Mutations in a nanobody against a DJ-1 family protein

The site on this DJ-1 family protein from Gammaproteobacteria poses a problem of mixed chemistry. Charged side chains lie near small residues with accessible backbone, a proline and aromatic rings, so a binder must bury nonpolar surface while finding partners for the polar groups it covers. The binder here is a 121-residue nanobody. All structures and binding changes described are computed, and none is measured in the laboratory.

Target sequence: MTASGPRNPSALVLLADGSEEIEAVTVIDILRRAEIEVTAAGVTQRDITASRGVRLMADAVLADVTDAPFDVVVLPGGARGAETFRDSRAVQQLLERQHQRGGRLAAICAAPSALASAGLLRSRRATSYPGFLAEADAAQLSEDPVVTDGLITTSRGPGTAMGFALALVTLLCGETRARDVAAKALAEYP

Starting nanobody sequence: QVQLVESGGGLVQAGGSLRLSCAASGYLSKIIAMGWFRQAPGKEREGVAAMLLDEPYALYADSVKGRFTISRDKGKNTVYLQMDSLKPEDTATYYCAASYNFKDMDKADHWGQGTQVTVSS

Numbering is sequential along each chain and follows no antibody scheme. In the starting model, the binder's CDR2 loop reaches the target's R52 through a backbone hydrogen bond from D54. Binder E55 lies against target G78 and A79 and hydrogen-bonds to the A79 backbone, while binder Y57 covers the helical target residues A79 and R80. A target loop running from Y129 to F132 receives binder I32 from CDR1, L52 from CDR2, and F102 and K103 from CDR3. K103 also forms a salt bridge with target D137. Each mutant is made from, and compared with, the best design so far, called the working design. All mutations are in the binder.

Were the binder to take on P56E in CDR2 with N101K and F102W in CDR3, the predicted result would be a large improvement in binding. Where F102 touches only target F132, W102 covers G131 and F132 and forms a backbone-to-backbone hydrogen bond with P130. K101 rests on target P130, whereas N101 only grazes G131, and E56 gives up the proline's marginal contact with target S51 and R52. Binder D54 also gains a salt bridge with target R52, and binder K103 reaches target A134. The broad indole and the lysine's methylene chain plausibly suit this largely nonpolar loop, although this mutant alone cannot divide the credit. It becomes the working design.

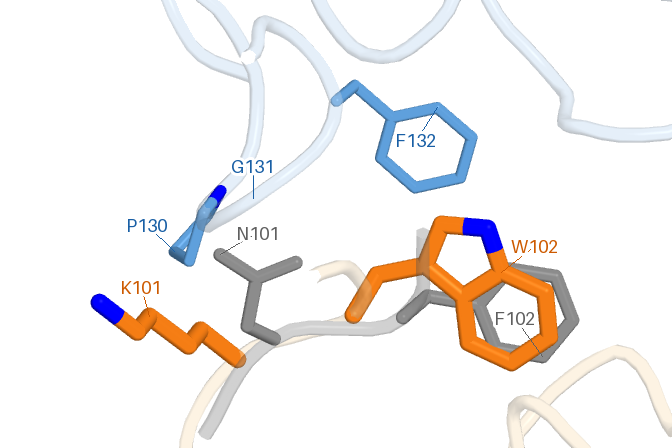
F102W and N101K are shown beside target P130, G131 and F132, with old side chains in gray, new ones in orange and target residues in blue. The close-ups each come from a single predicted structure, whose polar contacts are dashed; the text counts only contacts that most of the models share.

For the reversion W102F, the predicted binding outlook is negative. The smaller ring keeps target F132 but loses G131 and the backbone bond to P130, and binder K101 and K103 slip off target P130 and A134, respectively. This isolates a contribution from tryptophan, which appears to seat the surrounding CDR3 as well as adding surface. W102 stays.

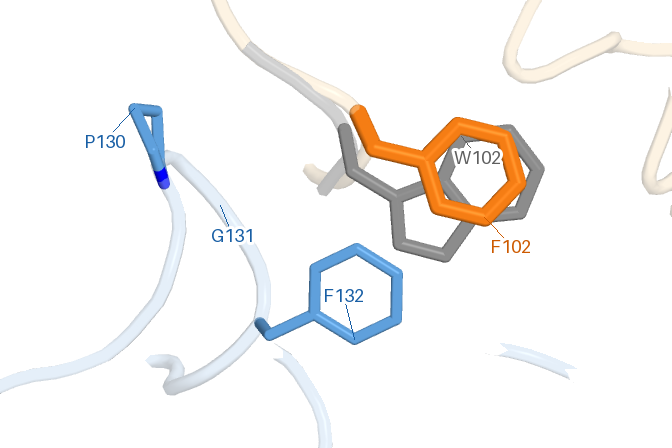
W102F is shown with target P130, G131 and F132.

The L28T mutant is predicted to bind about as well as the working design. Neither side chain at this CDR1 position holds a steady contact with the target. Binder K103 loses its contact with target A134 at no evident cost, and the mutation is not kept.

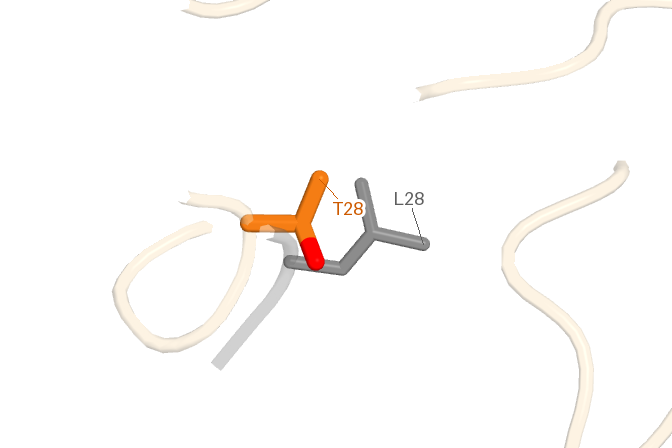
L28T is shown with no target residue close enough to draw.

With L52Y in CDR2, computed affinity decreases. Leucine touches target F132, and the longer tyrosine reaches A79 as well, but its neighbors rearrange. Binder I32 leaves target Y129, binder K101 leaves P130, and the backbone bond from binder W102 moves from P130 to G131. Binder K103 gains a salt bridge with target E83 but also approaches the like charge of R86. The extra bulk probably displaces a better arrangement, so leucine is retained.

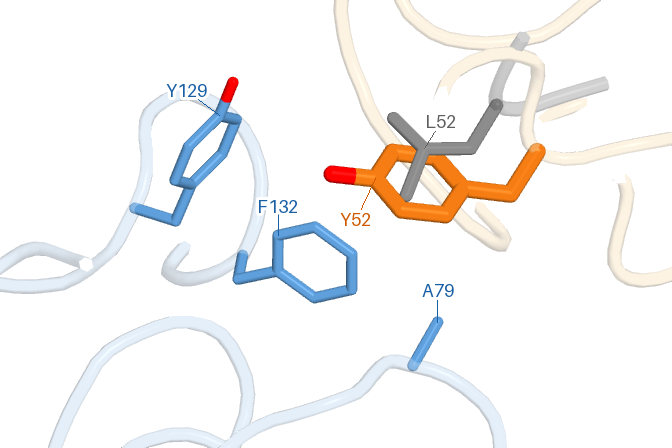
L52Y is shown with target A79, Y129 and F132.

Were K101L, W102F and K103I made together, a large loss of binding would be expected. No reliable docking arrangement emerges, so the new contacts cannot be described. In the working design these CDR3 residues span target P130 to F132, with K103 adding a backbone bond to G131, contact with A134 and a salt bridge to D137. W102F is already unfavorable alone, and the effect of replacing either lysine cannot be separated from it. The mutant is set aside.

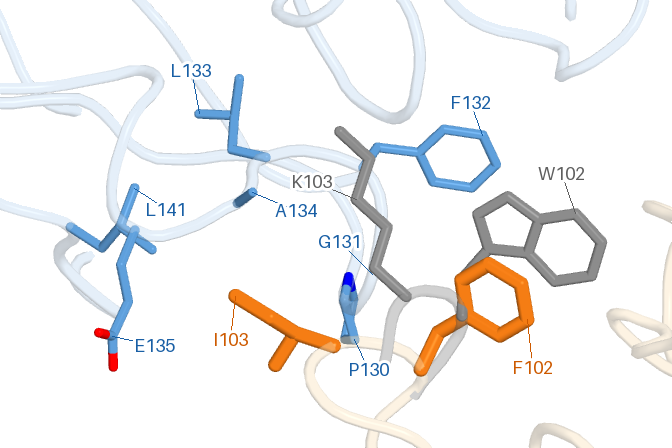
K103I and W102F are shown with target P130 through E135 and L141.

For Y57K, Y100H and W102A together, the predicted outlook is strongly negative, and the binder's placement is uncertain. Binder Y57 ordinarily lies across target A79, R80 and E83, and a lysine there would trade a flat ring for a positive charge near R80. Alanine removes the indole from the target loop, while binder Y100 has only a glancing contact with P130 to lose. Losing both interface rings is a plausible cause, and none of the mutations is kept.

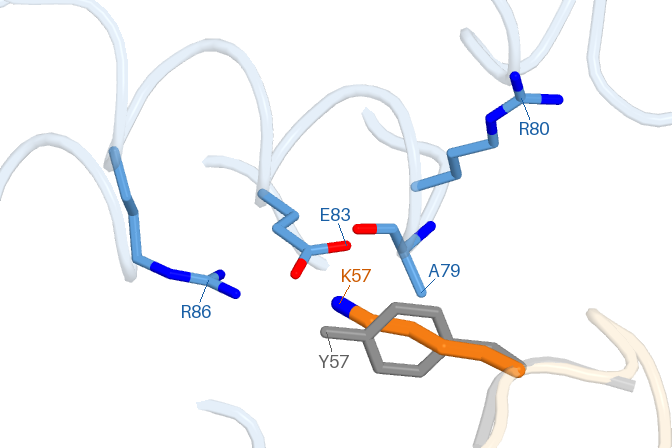
Y57K, laid onto the working design's pose, is shown with target A79, R80, E83 and R86.

The mutant carrying E55F, Y57I and K103R is predicted to bind far worse and is dropped. Its position on the target cannot be modelled with confidence. Phenylalanine lacks the carboxylate with which binder E55 can accept a hydrogen bond from the target A79 backbone, and isoleucine offers the helix less surface than Y57. Arginine preserves the charge at binder position 103, which suggests, without establishing it, that the CDR2 changes matter more.

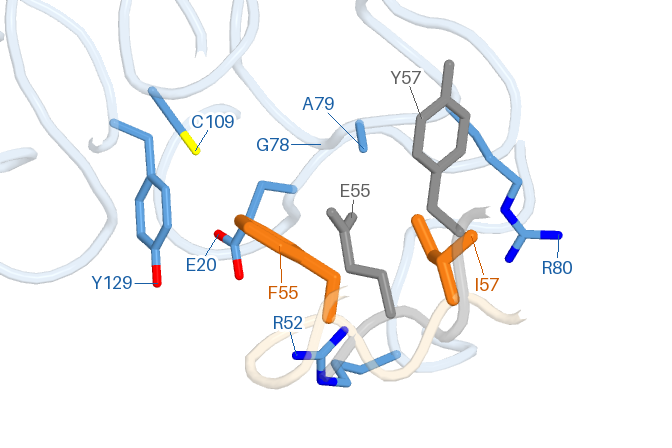
E55F and Y57I are shown with target E20, R52, G78, A79, R80, C109 and Y129.

With E55L, Y100L and W102F on the binder, computed affinity falls sharply, again without a trustworthy model of the complex. Leucine could supply nonpolar contact to target G78 and A79, but its side chain cannot hydrogen-bond as glutamate can. Because W102F is also present, the cost of losing E55 remains unknown. The working design is unchanged.

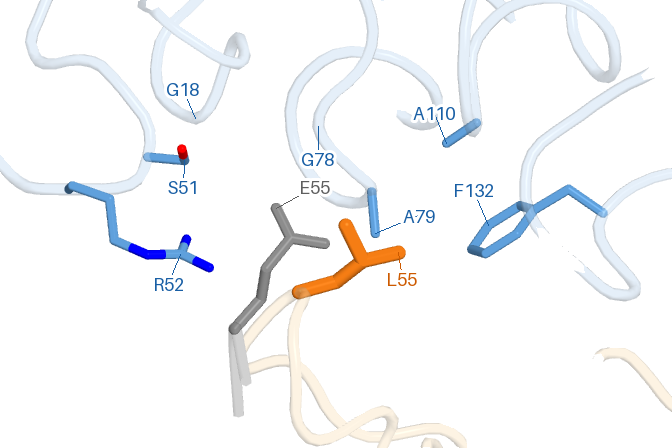
E55L, laid onto the working design's pose, is shown with target G18, S51, R52, G78, A79, A110 and F132.

Were the binder to acquire Y57W, W102T and K103T, the modelled result would be a large loss of binding. No dependable pose is found. Two short threonines are unlikely to cover target G131 and F132 as W102 and K103 do, and neither can form the salt bridge to D137. Any effect of the larger ring at binder position 57 is obscured, and all three mutations are discarded.

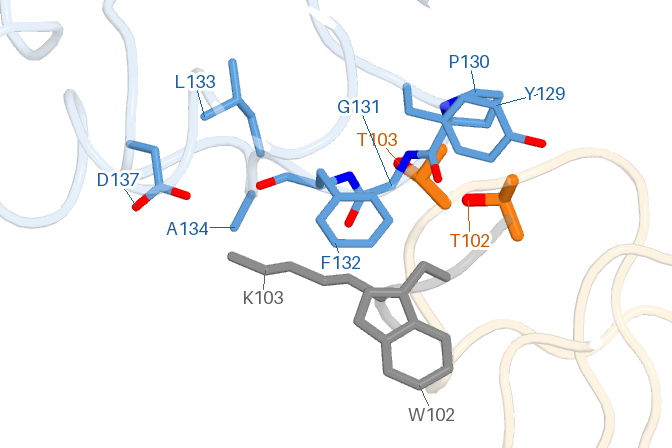
K103T and W102T, laid onto the working design's pose, are shown with target Y129 through A134 and D137.

For A33S in CDR1 with M105L and D106G in CDR3, the predicted outlook is positive. None of these positions touches the target steadily before or after mutation, and binder K103 actually loses its backbone bond to target G131 and its packing against G131 and F132. The contacts therefore do not explain the gain. A change in how the binder supports its loops is possible, but no single mutation can be credited. All three enter the working design.

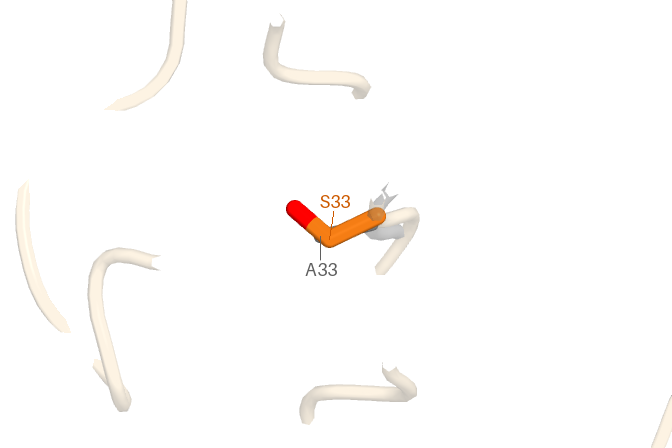
A33S is shown with no target residue near enough to draw.

The L28T mutant of this updated design is predicted to bind about the same. Binder position 28 still makes no lasting contact, and a new contact between binder K101 and target G131 brings no clear benefit. L28 is kept.

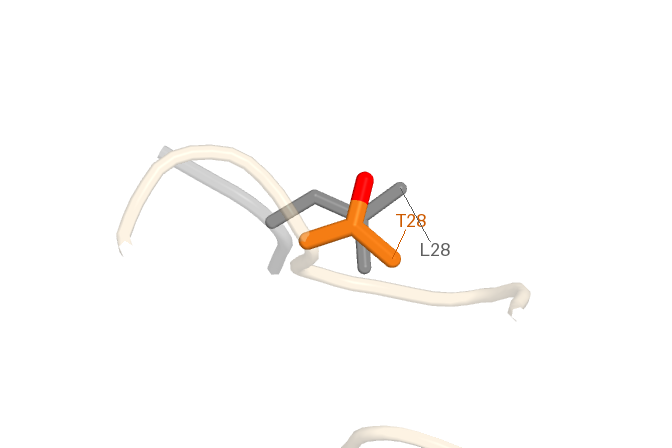
L28T is shown without target residues, as none lies close enough.

With K103I alone, computed affinity increases. The lysine has no steady target contact in this background, and neither does the isoleucine. Binder K101 gains contact with target G131, but it does so in the neutral L28T mutant too, making that a weak explanation. A beta-branched residue may instead restrain the loop next to W102. The mutation is carried forward, which shows that its earlier appearance in an unfavorable combination is a poor guide to its effect here.

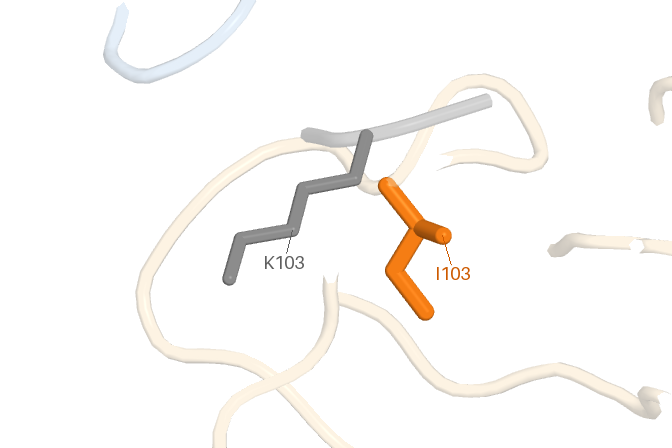
K103I is shown with no target residue within drawing distance.

Were D54I, Y57W and Y100P introduced, the expected result would be a loss of binding. The salt bridge from binder D54 to target R52 gives way to a backbone hydrogen bond. W57 keeps the tyrosine's contacts with target A79, R80 and E83, including a hydrogen bond to E83, and P100 remains at the margin of target P130. The lost charge pair is the most visible cause, although proline could also strain CDR3. The mutant is not adopted.

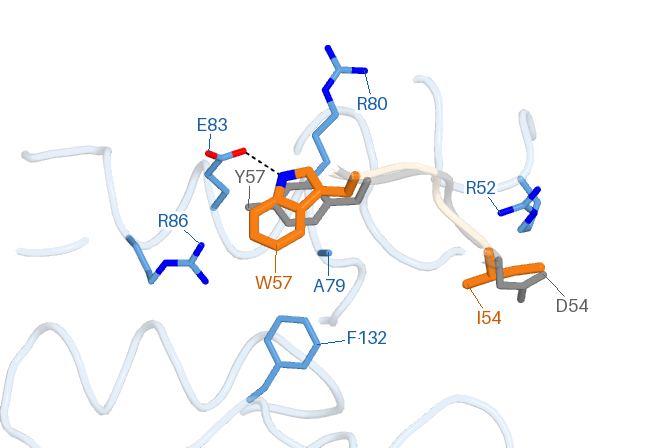
Y57W and D54I are shown with target R52, A79, R80, E83, R86 and F132.

For W102Q, the predicted outlook is strongly negative. Glutamine retains the backbone bond to target P130 and still touches G131 and F132, so the identity of the contacts does not account for the loss. Their quality probably does, since a flexible polar amide buries less nonpolar surface than a rigid indole. This reading also fits the poorer result with the smaller phenylalanine ring, and W102 remains.

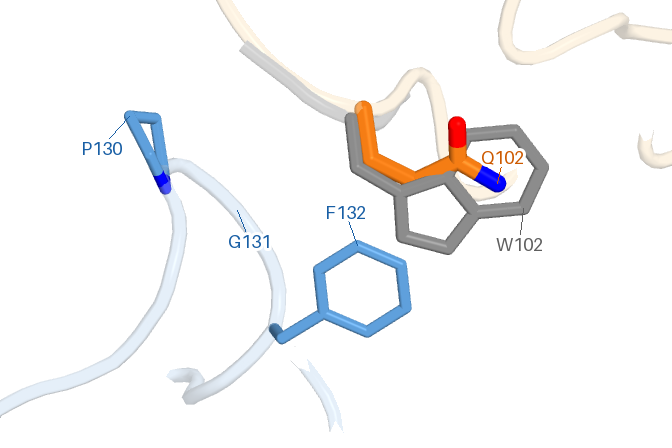
W102Q is shown with target P130, G131 and F132.

The mutant combining K101L, W102F and L105M is predicted to bind far worse. L101 and F102 preserve their predecessors' contacts with target P130, G131 and F132, including the backbone bond, and binder position 105 stays clear of the target. The smaller ring likely contributes, but the contacts leave the size of the loss unexplained. None of the changes is retained.

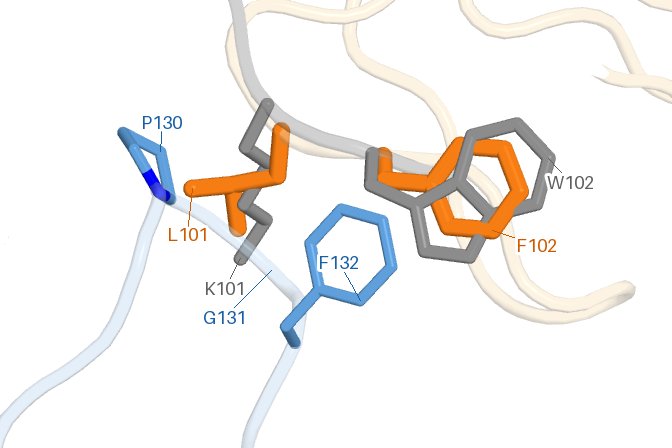
W102F and K101L are shown with target P130, G131 and F132.

With Y100R in CDR3, computed affinity roughly matches that of the working design. Both residues merely brush target P130, which may explain why a ring can be exchanged for a charge with so little effect. Y100 stays.

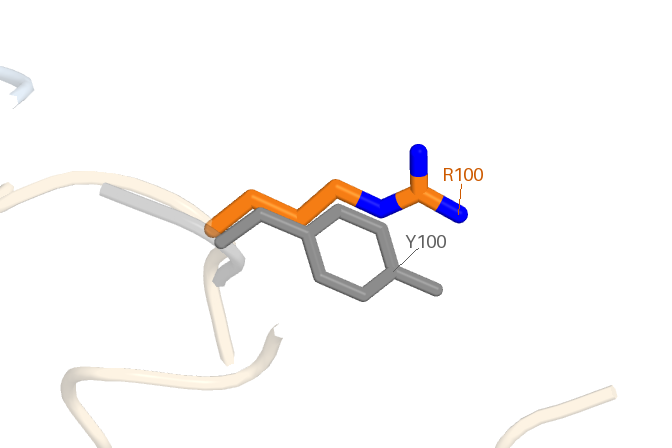
Y100R is shown with no target residue close enough to include.

Were the binder to carry Y57H, Y100H and K101L, a large loss of binding would be predicted. The shorter H57 still lies on target A79 and R80 but loses both packing and hydrogen bonding with E83. H100 remains peripheral, and L101 keeps the contacts with target P130 and G131. Insufficient reach along the helix is a reasonable inference, although K101L appears only in unfavorable combinations and may share the blame. The mutant is set aside.

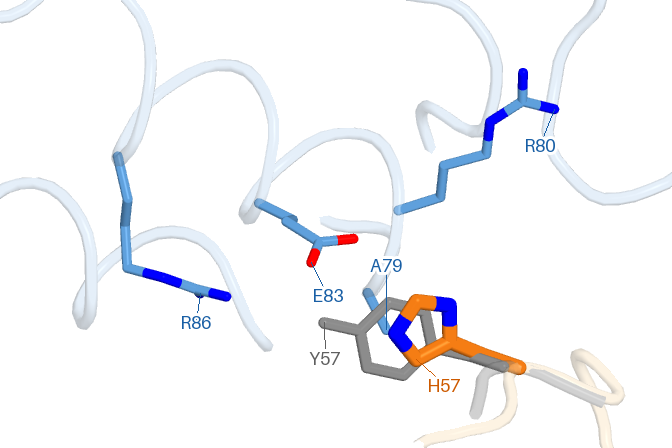
Y57H is shown with target A79, R80, E83 and R86.

For L52G, Y57F and W102F together, the predicted outlook is strongly negative, and the binder has no well-defined placement. Glycine removes the side chain that meets target F132, F57 lacks the hydroxyl for bonding to target E83, and F102 shrinks the ring against the target loop. Their separate costs cannot be resolved, and none is kept.

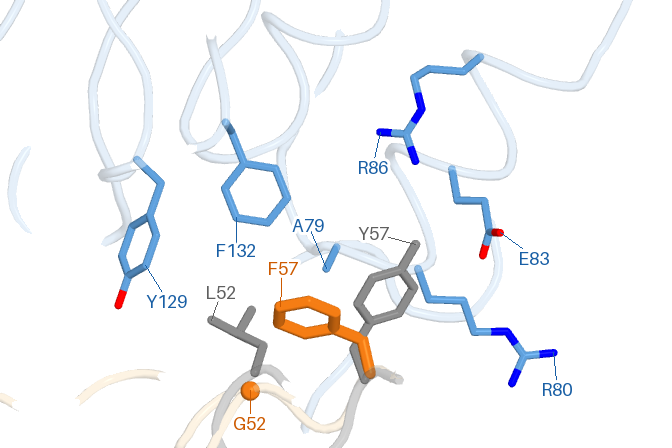
Y57F and L52G, laid onto the working design's pose, are shown with target A79, R80, E83, R86, Y129 and F132.

The best design overall carries A33S, P56E, N101K, F102W, K103I, M105L and D106G. It is predicted to bind far better than the starting nanobody, and its interface is modelled with moderate confidence.

Final nanobody sequence: QVQLVESGGGLVQAGGSLRLSCAASGYLSKIISMGWFRQAPGKEREGVAAMLLDEEYALYADSVKGRFTISRDKGKNTVYLQMDSLKPEDTATYYCAASYKWIDLGKADHWGQGTQVTVSS

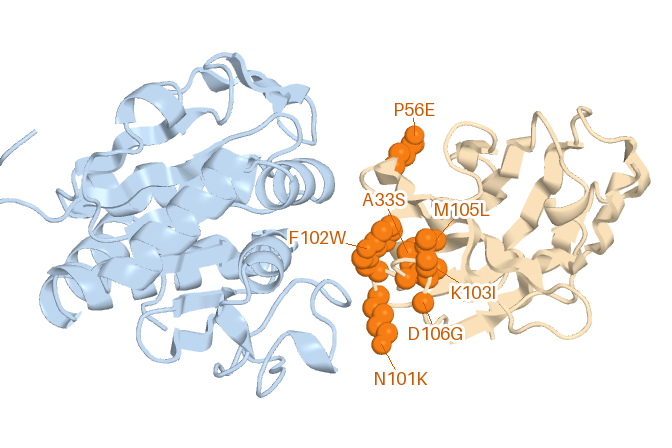
The whole final complex is shown with the target in pale blue, the binder in pale orange and side chains that differ from the start as orange spheres.

The predictions most clearly favor tryptophan at binder position 102, covering target G131 and F132 with its backbone bonded to P130. Around it, binder K101 lies on target P130 and G131, binder I32 on Y129, and binder L52 on F132, where leucine is preferred to the bulkier tyrosine. In CDR2 they favor keeping an acidic D54 opposite target R52, E55 bonded to the A79 backbone, and an aromatic residue at 57 long enough to span A79 and R80 and hydrogen-bond to E83. These three preferences, like that for K101, rest on combined mutations and are less certain.

Away from direct contact, the predictions favor I103 and the set of S33, L105 and G106, while threonine at binder position 28 and arginine at 100 make little difference. They argue against a smaller or polar residue at 102, added bulk at 52, and combinations that strip CDR2 of its polar contacts with the target.